# A nanobody against a Nocardioides acetoacetate decarboxylase family protein

The starting design, a 126-residue nanobody, had no reliably modelled position on its target, an acetoacetate decarboxylase family protein from Nocardioides. All structures here were computed, so every effect on binding is a prediction, not a measurement.

Target sequence: MAFPSPPWHLRGHLWGSLFRAEPPGERAGVFAVAFVEYRPGGTLDYSELLVARRADEGGLALRVRDLWVDSETSREGGRALWDLPKEMATFTHAPGGLGLVDRTFWSAADGGGQPLATAEFLDTSALALRGPLRGSTRQPTLAAGTRVATVQGSARGLPALAHWSFDARGPLGWLAGRHPFLSFRLRDFAVTFE

Starting nanobody: EVQLVESGGGLVQPGGSLRLSCAASGRTSSLFVMAWYRQAPGKGRELVAGISGFGSTKYADSVKGRFTISRDNAKNTLYLQMNSLRPEDTAVYYCAAPLLYPDPSGSGYFGVEFYWGQGTLVTVSS

Here is the predicted structure of the unmutated complex.
């Protein structure tokens, strides 16, 4: 399948939380878990569920542990370009709220219909100021090397409140029953991946 | 506990101006976001403008360019400057402050509660 050459210019919204957790066979640590809506007008539009931790190299770098998307083009491109572990999923996204306060519901299930996660967010990011957004992902390759993707752009971010539920029988069961210690919303992000 | 008290409403001719004030008292340190809503006869309450503690703002499309929201954090007072008033701006104007809070049970659930003033009437009429 053909996919766009980098850089990818993407825009949308992100709902994220931080958890203290211990996945099977990995050391305990802090994990970012986020739903992302990539909106029309960028290189691709699709929905995403992301699980990542800090890369061993430190700084702002992340290592993506799990990544689900509902775009086959995004799956193929992300795997080929950046060694991102993208798998196919289906998403339900229900925006809502009362003017100034957003209330958003998300859910995801994998390609076989196994539930992954649900989340509900409350935030006032409609009043967020735009600020810079920088980061990178660092993914191991087959040849014991590292593939780096850089992220640069801007977003309108504020803290949020979030409630998550993870299916205990699914691949995120190691997060079941855990609650985030920090949650945030990035509204109207505009980023370049390369 | 927070109390919100509006003032500055009245009768004004089309094209005129009014400035509304909202004095906040009580536990005002929790008021990161404040807003003006309005309710016209026979209609539901609608957002007019909102402002954060950092000064960022949002306006309803119907009032952009005519209304300006501001706040004085030292005085715990919210303002709405209304210029170029039109008959369709006739409404009861309410000061509001949403409070987002986690469920005290520790379940990870959360809620929202709005604090409201009693309202101040603005009538735009010949």
């Amino acid at each position: 399948m053909a996919f766009p050459s980098p850089p990818w210019h993407l825009r949308g919204h992100l709902w994220g939380s931080l958890f203290r957790a211990e996945p099977p066979g990995e050391r305990a640590g802090v994990f970012a878990v986020a739903f992302v809506e990539y909106r029309p007008g960028g290189t691709l539009d699709y929905s995403e569920l992301l699980v990542a931790r800090r890369a061993d190299e430190g700084g702002l770098a992340l290592r993506v542990r799990d990544l689900w998307v509902d775009s086959e083009t995004s799956r193929e491109g992300g795997r080929a370009l950046w060694d991102l572990p993208k798998e196919m999923a289906t998403f339900t996204h229900a925006p809502g709220g009362l003017g100034l306060v957003d209330r958003t519901f998300w859910s995801a299930a994998d390609g076989g219909g196994q539930p992954l996660a649900t989340a509900e967010f409350l935030d006032t990011s409609a009043l967020a100021l735009r600020g810079p957004l920088r980061g990178s992902t660092r993914q191991p390759t087959l040849a014991a090397g590292t593939r780096v993707a850089t992220v640069q752009g801007s977003a309108r971010g504020l803290p949020a409140l979030a409630h998550w539920s993870f299916d205990a029988r699914g691949p995120l069961g190691w997060l079941a029953g855990r609650h985030p210690f920090l949650s945030f919303r990035l509204r109207d992000f505009a980023v370049t991946f390369e | 506990e927070v109390q919100l008290v509006e003032s500055g409403g009245g009768l004004v001719q089309p094209g005129g101006s009014l400035r509304l004030s909202c004095a906040a008292s009580g536990r005002t340190s929790s008021l990161f976001v404040m807003a003006w809503y309005r309710q016209a006869p026979g209609k539901g309450r609608e957002l007019v403008a909102g402002i954060s503690g950092f000064g960022s703002t949002k306006y309803a499309d119907s009032v952009k360019g005519r209304f300006t929201i501001s706040r004085d954090n030292a005085k715990n007072t919210l303002y709405l400057q209304m210029n170029s008033l039109r008959p369709e701006d006739t409404a009861v104007y309410y000061c509001a402050a949403p409070l987002l809070y986690p469920d005290p049970s520790g379940s990870g659930y959360f809620g929202v509660e709005f604090y409201w003033g009693q309202g101040t009437l603005v009538t735009v009429s010949s």

Numbering runs sequentially along each chain, without an antibody scheme. Each step made replacements in the parent sequence, the best nanobody up to that point.

## Step 1: S56G/F114Y

With S56G/F114Y, predicted affinity rose sharply, and the variant became the parent sequence. The nanobody now had a defined pose, with G56 in CDR2 grazing target L127 and L129, and Y114 in CDR3 grazing target V101. Such light contacts did not explain the gain, and neither replacement was tested alone.

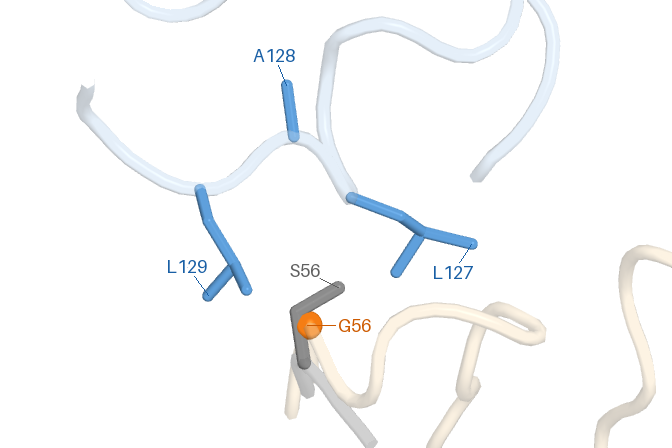
S56G beside target L127, A128 and L129, with the old residue gray, the new orange and the target's residues blue. Here and below, any dashes link polar atoms that lie close in one sampled model; the discussion ignores those that don't recur across predictions.

## Step 2: G111Q/Y114I

The CDR3 pair G111Q/Y114I ranked lower and was dropped. Glutamine kept glycine's faint contact with target L122 but not with R103, while isoleucine lost touch with target V101. New packing of binder V112 against target L122 apparently did not compensate.

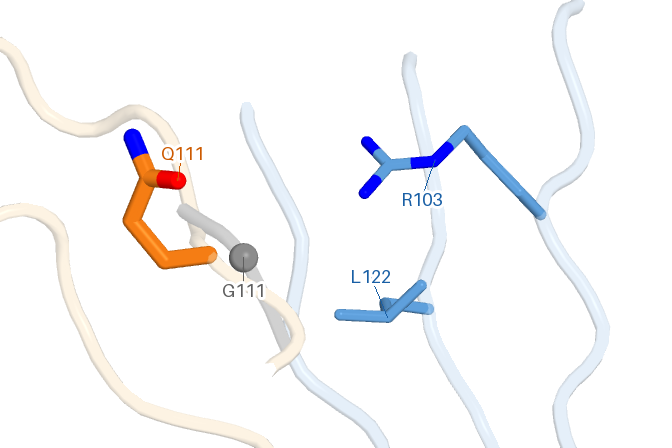
G111Q beside target R103 and L122.

## Step 3: G106R/F110L

Predicted binding was stronger with G106R/F110L, and both CDR3 replacements were carried forward. Like phenylalanine, L110 lay against target strand residues E120, F121, L122, L161, A162 and H163, but it added backbone hydrogen bonds to R103 and E120. The smaller side chain may have let the loop settle closer. R106 lost glycine's marginal contact with target H179, though its contribution could not be separated. Binder L100 and P102 lost packing against target T124 and L161, respectively.

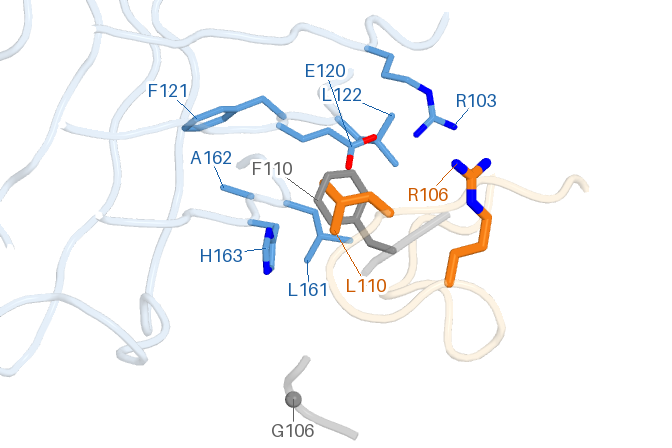
G106R/F110L with target R103, E120 to L122 and L161 to H163.

## Step 4: P98A/L100I

P98A/L100I made the modelled interaction much weaker. In CDR3, proline had rested against target loop residues L100 and V101, whereas alanine only brushed V101. Isoleucine kept target L122 but exchanged V101 for L161. Contacts also shifted elsewhere, with binder F32 and V33 losing target L158 and L127, suggesting that the nanobody sat differently.

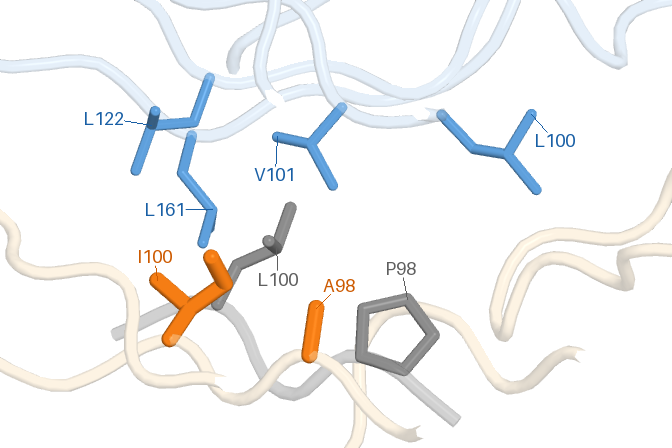
P98A/L100I with target L100, V101, L122 and L161.

## Step 5: P98Y/G111W

Predicted affinity fell steeply with P98Y/G111W. Tyrosine retained proline's packing against target V101 but not L100, and tryptophan, despite its size, only skimmed target R103 and L122. Binder F32 again lost target L158, so the added bulk may have displaced neighbouring loops.

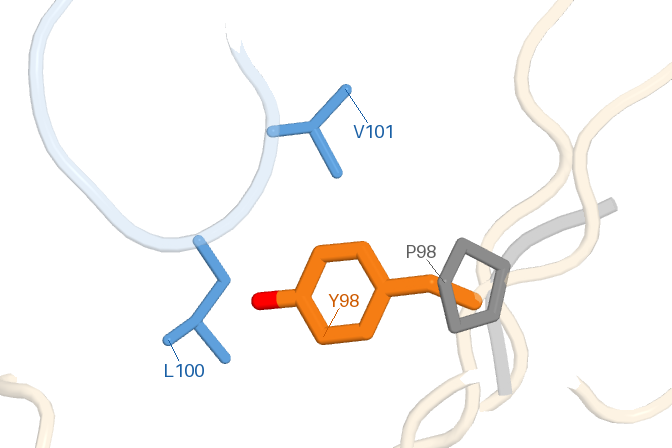
P98Y beside target L100 and V101.

## Step 6: S52N

S52N ranked higher and entered the parent sequence. This CDR2 position still leaned on L127, in a target helix, but now also formed a hydrogen bond to its backbone. The longer amide side chain probably reached a partner that serine could not. The gain came although binder L110 lost its bond to target E120 and its packing against H163.

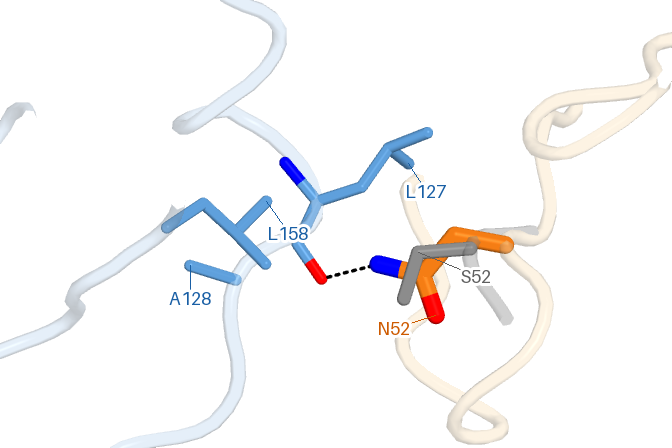
S52N with target L127, A128 and L158.

## Step 7: P98T/L100K

P98T/L100K ranked far lower, and the nanobody could no longer be placed reliably. In the parent sequence, P98 met target V101, and binder L100 covered target V101, L122, D123 and T124. A polar and a charged side chain probably suited this largely nonpolar patch poorly.

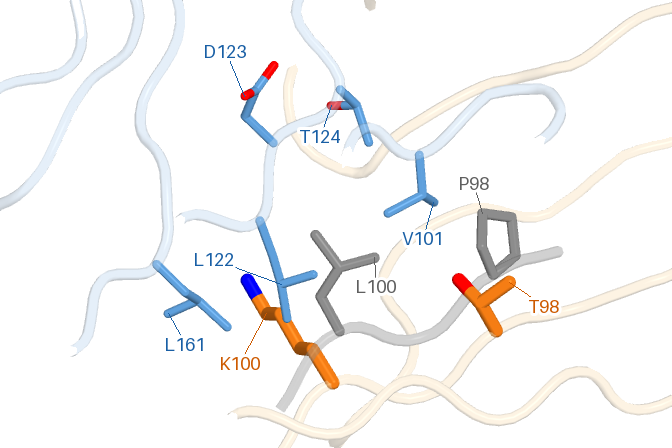
P98T/L100K with target V101, L122 to T124 and L161.

## Step 8: F32S/N52F

Predicted binding was weaker after F32S/N52F. Serine in CDR1 gave up the aromatic contact with target L158. F52 reached both target L127 and L158, but its ring could not make asparagine's hydrogen bond, and binder F54 lost L158 as well. Any of these losses could have contributed.

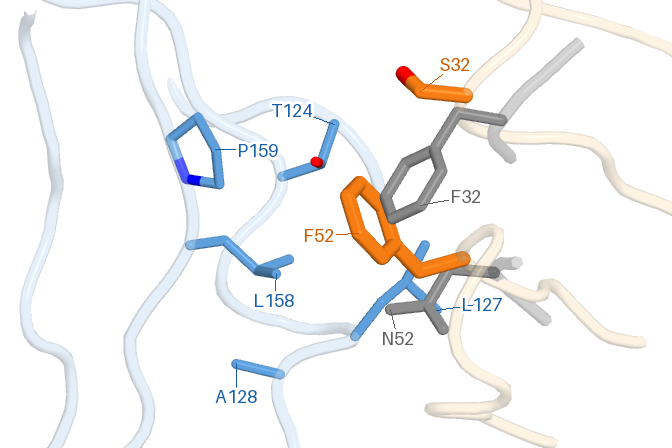
F32S/N52F with target T124, L127, A128, L158 and P159.

## Step 9: L110M

L110M left predicted affinity about the same, and leucine was retained. Methionine reproduced both the backbone bond to target R103 and the packing across the strands, suggesting that either nonpolar side chain of this size fitted.

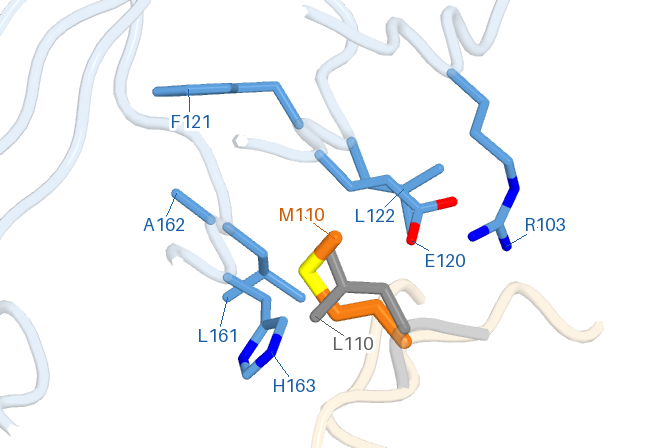
L110M with target R103, E120 to L122 and L161 to H163.

## Step 10: G56L/G108V

The modelled interaction weakened greatly with G56L/G108V. Leucine pressed against target L127 and L129, which glycine had only grazed, but binder N52 lost its hydrogen bond, and F32 and V33 lost some packing. In CDR3, valine forfeited the backbone bond from G108 to target H163. Crowding near the helix, an altered CDR3 conformation or both may have been responsible.

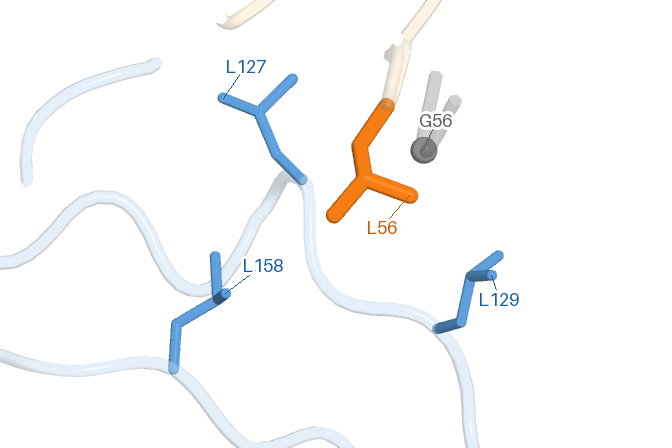
G56L with target L127, L129 and L158.

## Step 11: L100Y/Y101F

L100Y/Y101F lowered predicted affinity. Y100 kept target V101 and T124 but traded L122 and D123 for L161. Binder position 101 scarcely met target L161 with either ring. The altered packing at binder position 100 was therefore the likelier cause, though it was not isolated.

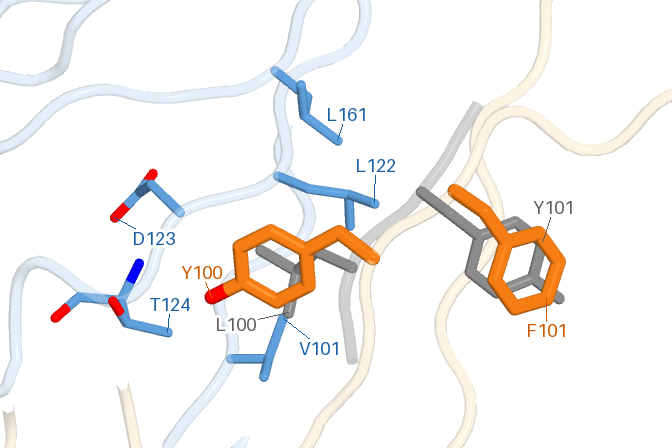
L100Y/Y101F with target V101, L122 to T124 and L161.

## Step 12: T57N/L110R

T57N/L110R ranked below the parent sequence. Arginine kept the backbone bond to target R103 and added a bond to the A162 backbone, but of leucine's broad packing only the L122 contact survived. CDR2 position 57 remained at the fringe of target L127, while binder K58 gained a bond to the target G99 backbone. The new polar contacts seemingly did not repay the lost packing.

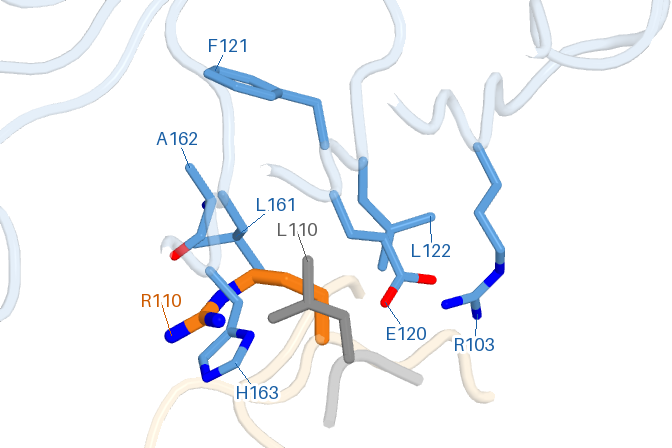
L110R with target R103, E120 to L122 and L161 to H163.

## Step 13: G50R/G111Y

With G50R/G111Y, predicted binding was far weaker, and no dependable pose emerged. G50 in CDR2 had lightly touched target L100 and L127, as G111 had target R103 and L122. One or both sites may have lacked room for a large side chain.

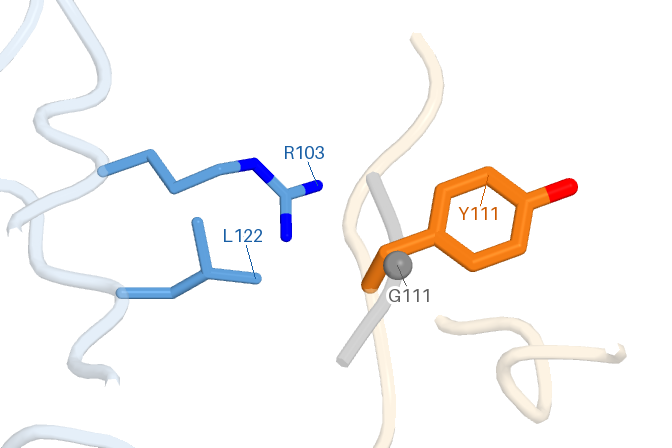
G111Y laid onto the parent sequence's pose, beside target R103 and L122.

## Step 14: G108N

G108N ranked about level and was not adopted. In place of glycine's backbone bond, asparagine both hydrogen-bonded to and lay against target H163. Binder L110 also regained its E120 bond and H163 packing on the target, yet the extra contacts brought no clear predicted benefit.

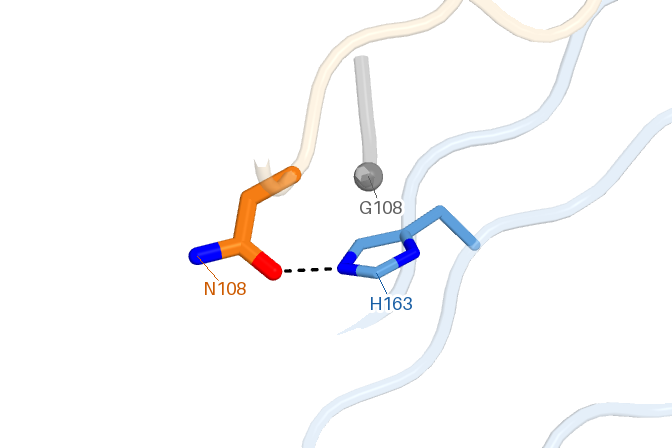
G108N beside target H163.

## Step 15: F54I

The modelled interaction was essentially unchanged by F54I, so phenylalanine stayed. Its ring in CDR2 had rested on target L158, whereas isoleucine only brushed L129 and L158. That packing appeared dispensable.

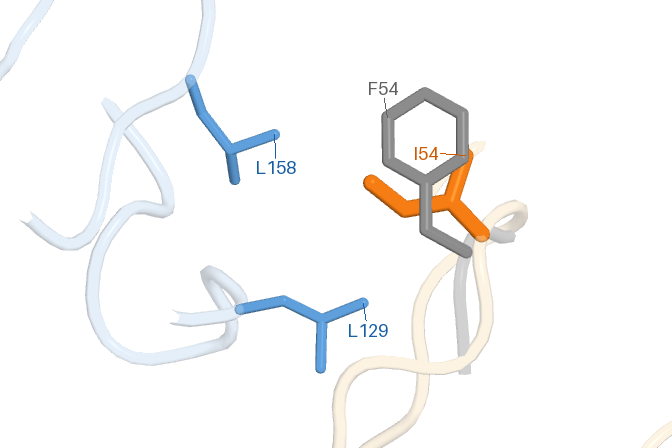
F54I beside target L129 and L158.

## Step 16: N52D/K58V

Predicted affinity fell with N52D/K58V. Aspartate stayed against target L127 but lost the bond to its backbone, plausibly because a carboxylate cannot donate a hydrogen bond as an amide can. Valine in CDR2 exchanged lysine's glancing contacts with target L98, G99, A126 and L127 for packing against L127 alone, which may also have mattered.

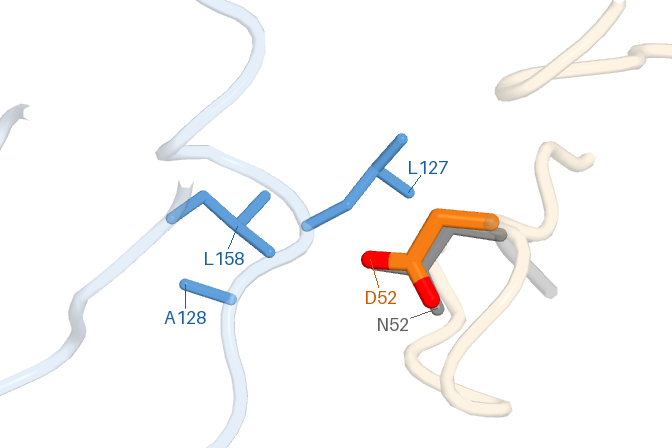
N52D with target L127, A128 and L158.

## The resulting design

The best design was the parent sequence established in step 6, carrying S52N/S56G/G106R/F110L/F114Y. It ranked far above the start and had a confidently predicted interface.

Final nanobody: EVQLVESGGGLVQPGGSLRLSCAASGRTSSLFVMAWYRQAPGKGRELVAGINGFGGTKYADSVKGRFTISRDNAKNTLYLQMNSLRPEDTAVYYCAAPLLYPDPSRSGYLGVEYYWGQGTLVTVSS

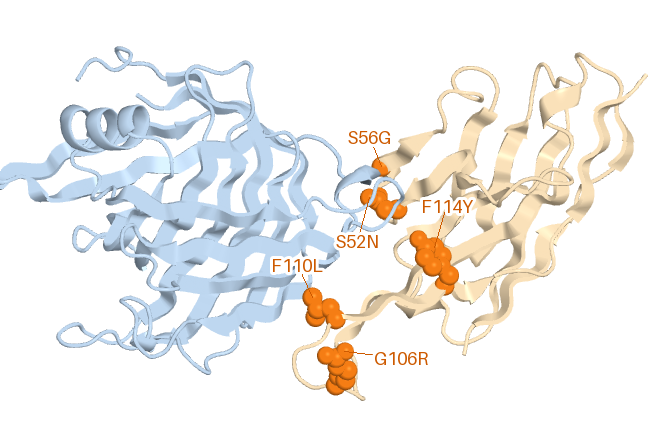
The final complex, with the target pale blue, the nanobody pale orange and side chains differing from the start as orange spheres.

## What this target wants from a binder

The predictions favored nonpolar packing supported by hydrogen bonds involving backbone groups. Binder position 110 suited leucine or methionine, spread across the target strands around L122 and L161 and bonded through its backbone to R103. Binder position 52 suited asparagine, bonded to the target L127 backbone, the only improvement isolated by a single replacement.

Binder P98, L100 and V112 gathered around target V101, while binder F32, V33 and framework L47 met target L158, L127 and L100, respectively. Binder position 108 accepted glycine or asparagine, both bonded to target H163, and position 54 accepted phenylalanine or isoleucine.

The predictions disfavored replacing binder P98 or L100, enlarging G50, G56 or G111, shrinking F32, placing arginine at 110 or valine at 108, and removing the amide at 52. These cautions all came from paired replacements, so the cost of each alone remained uncertain.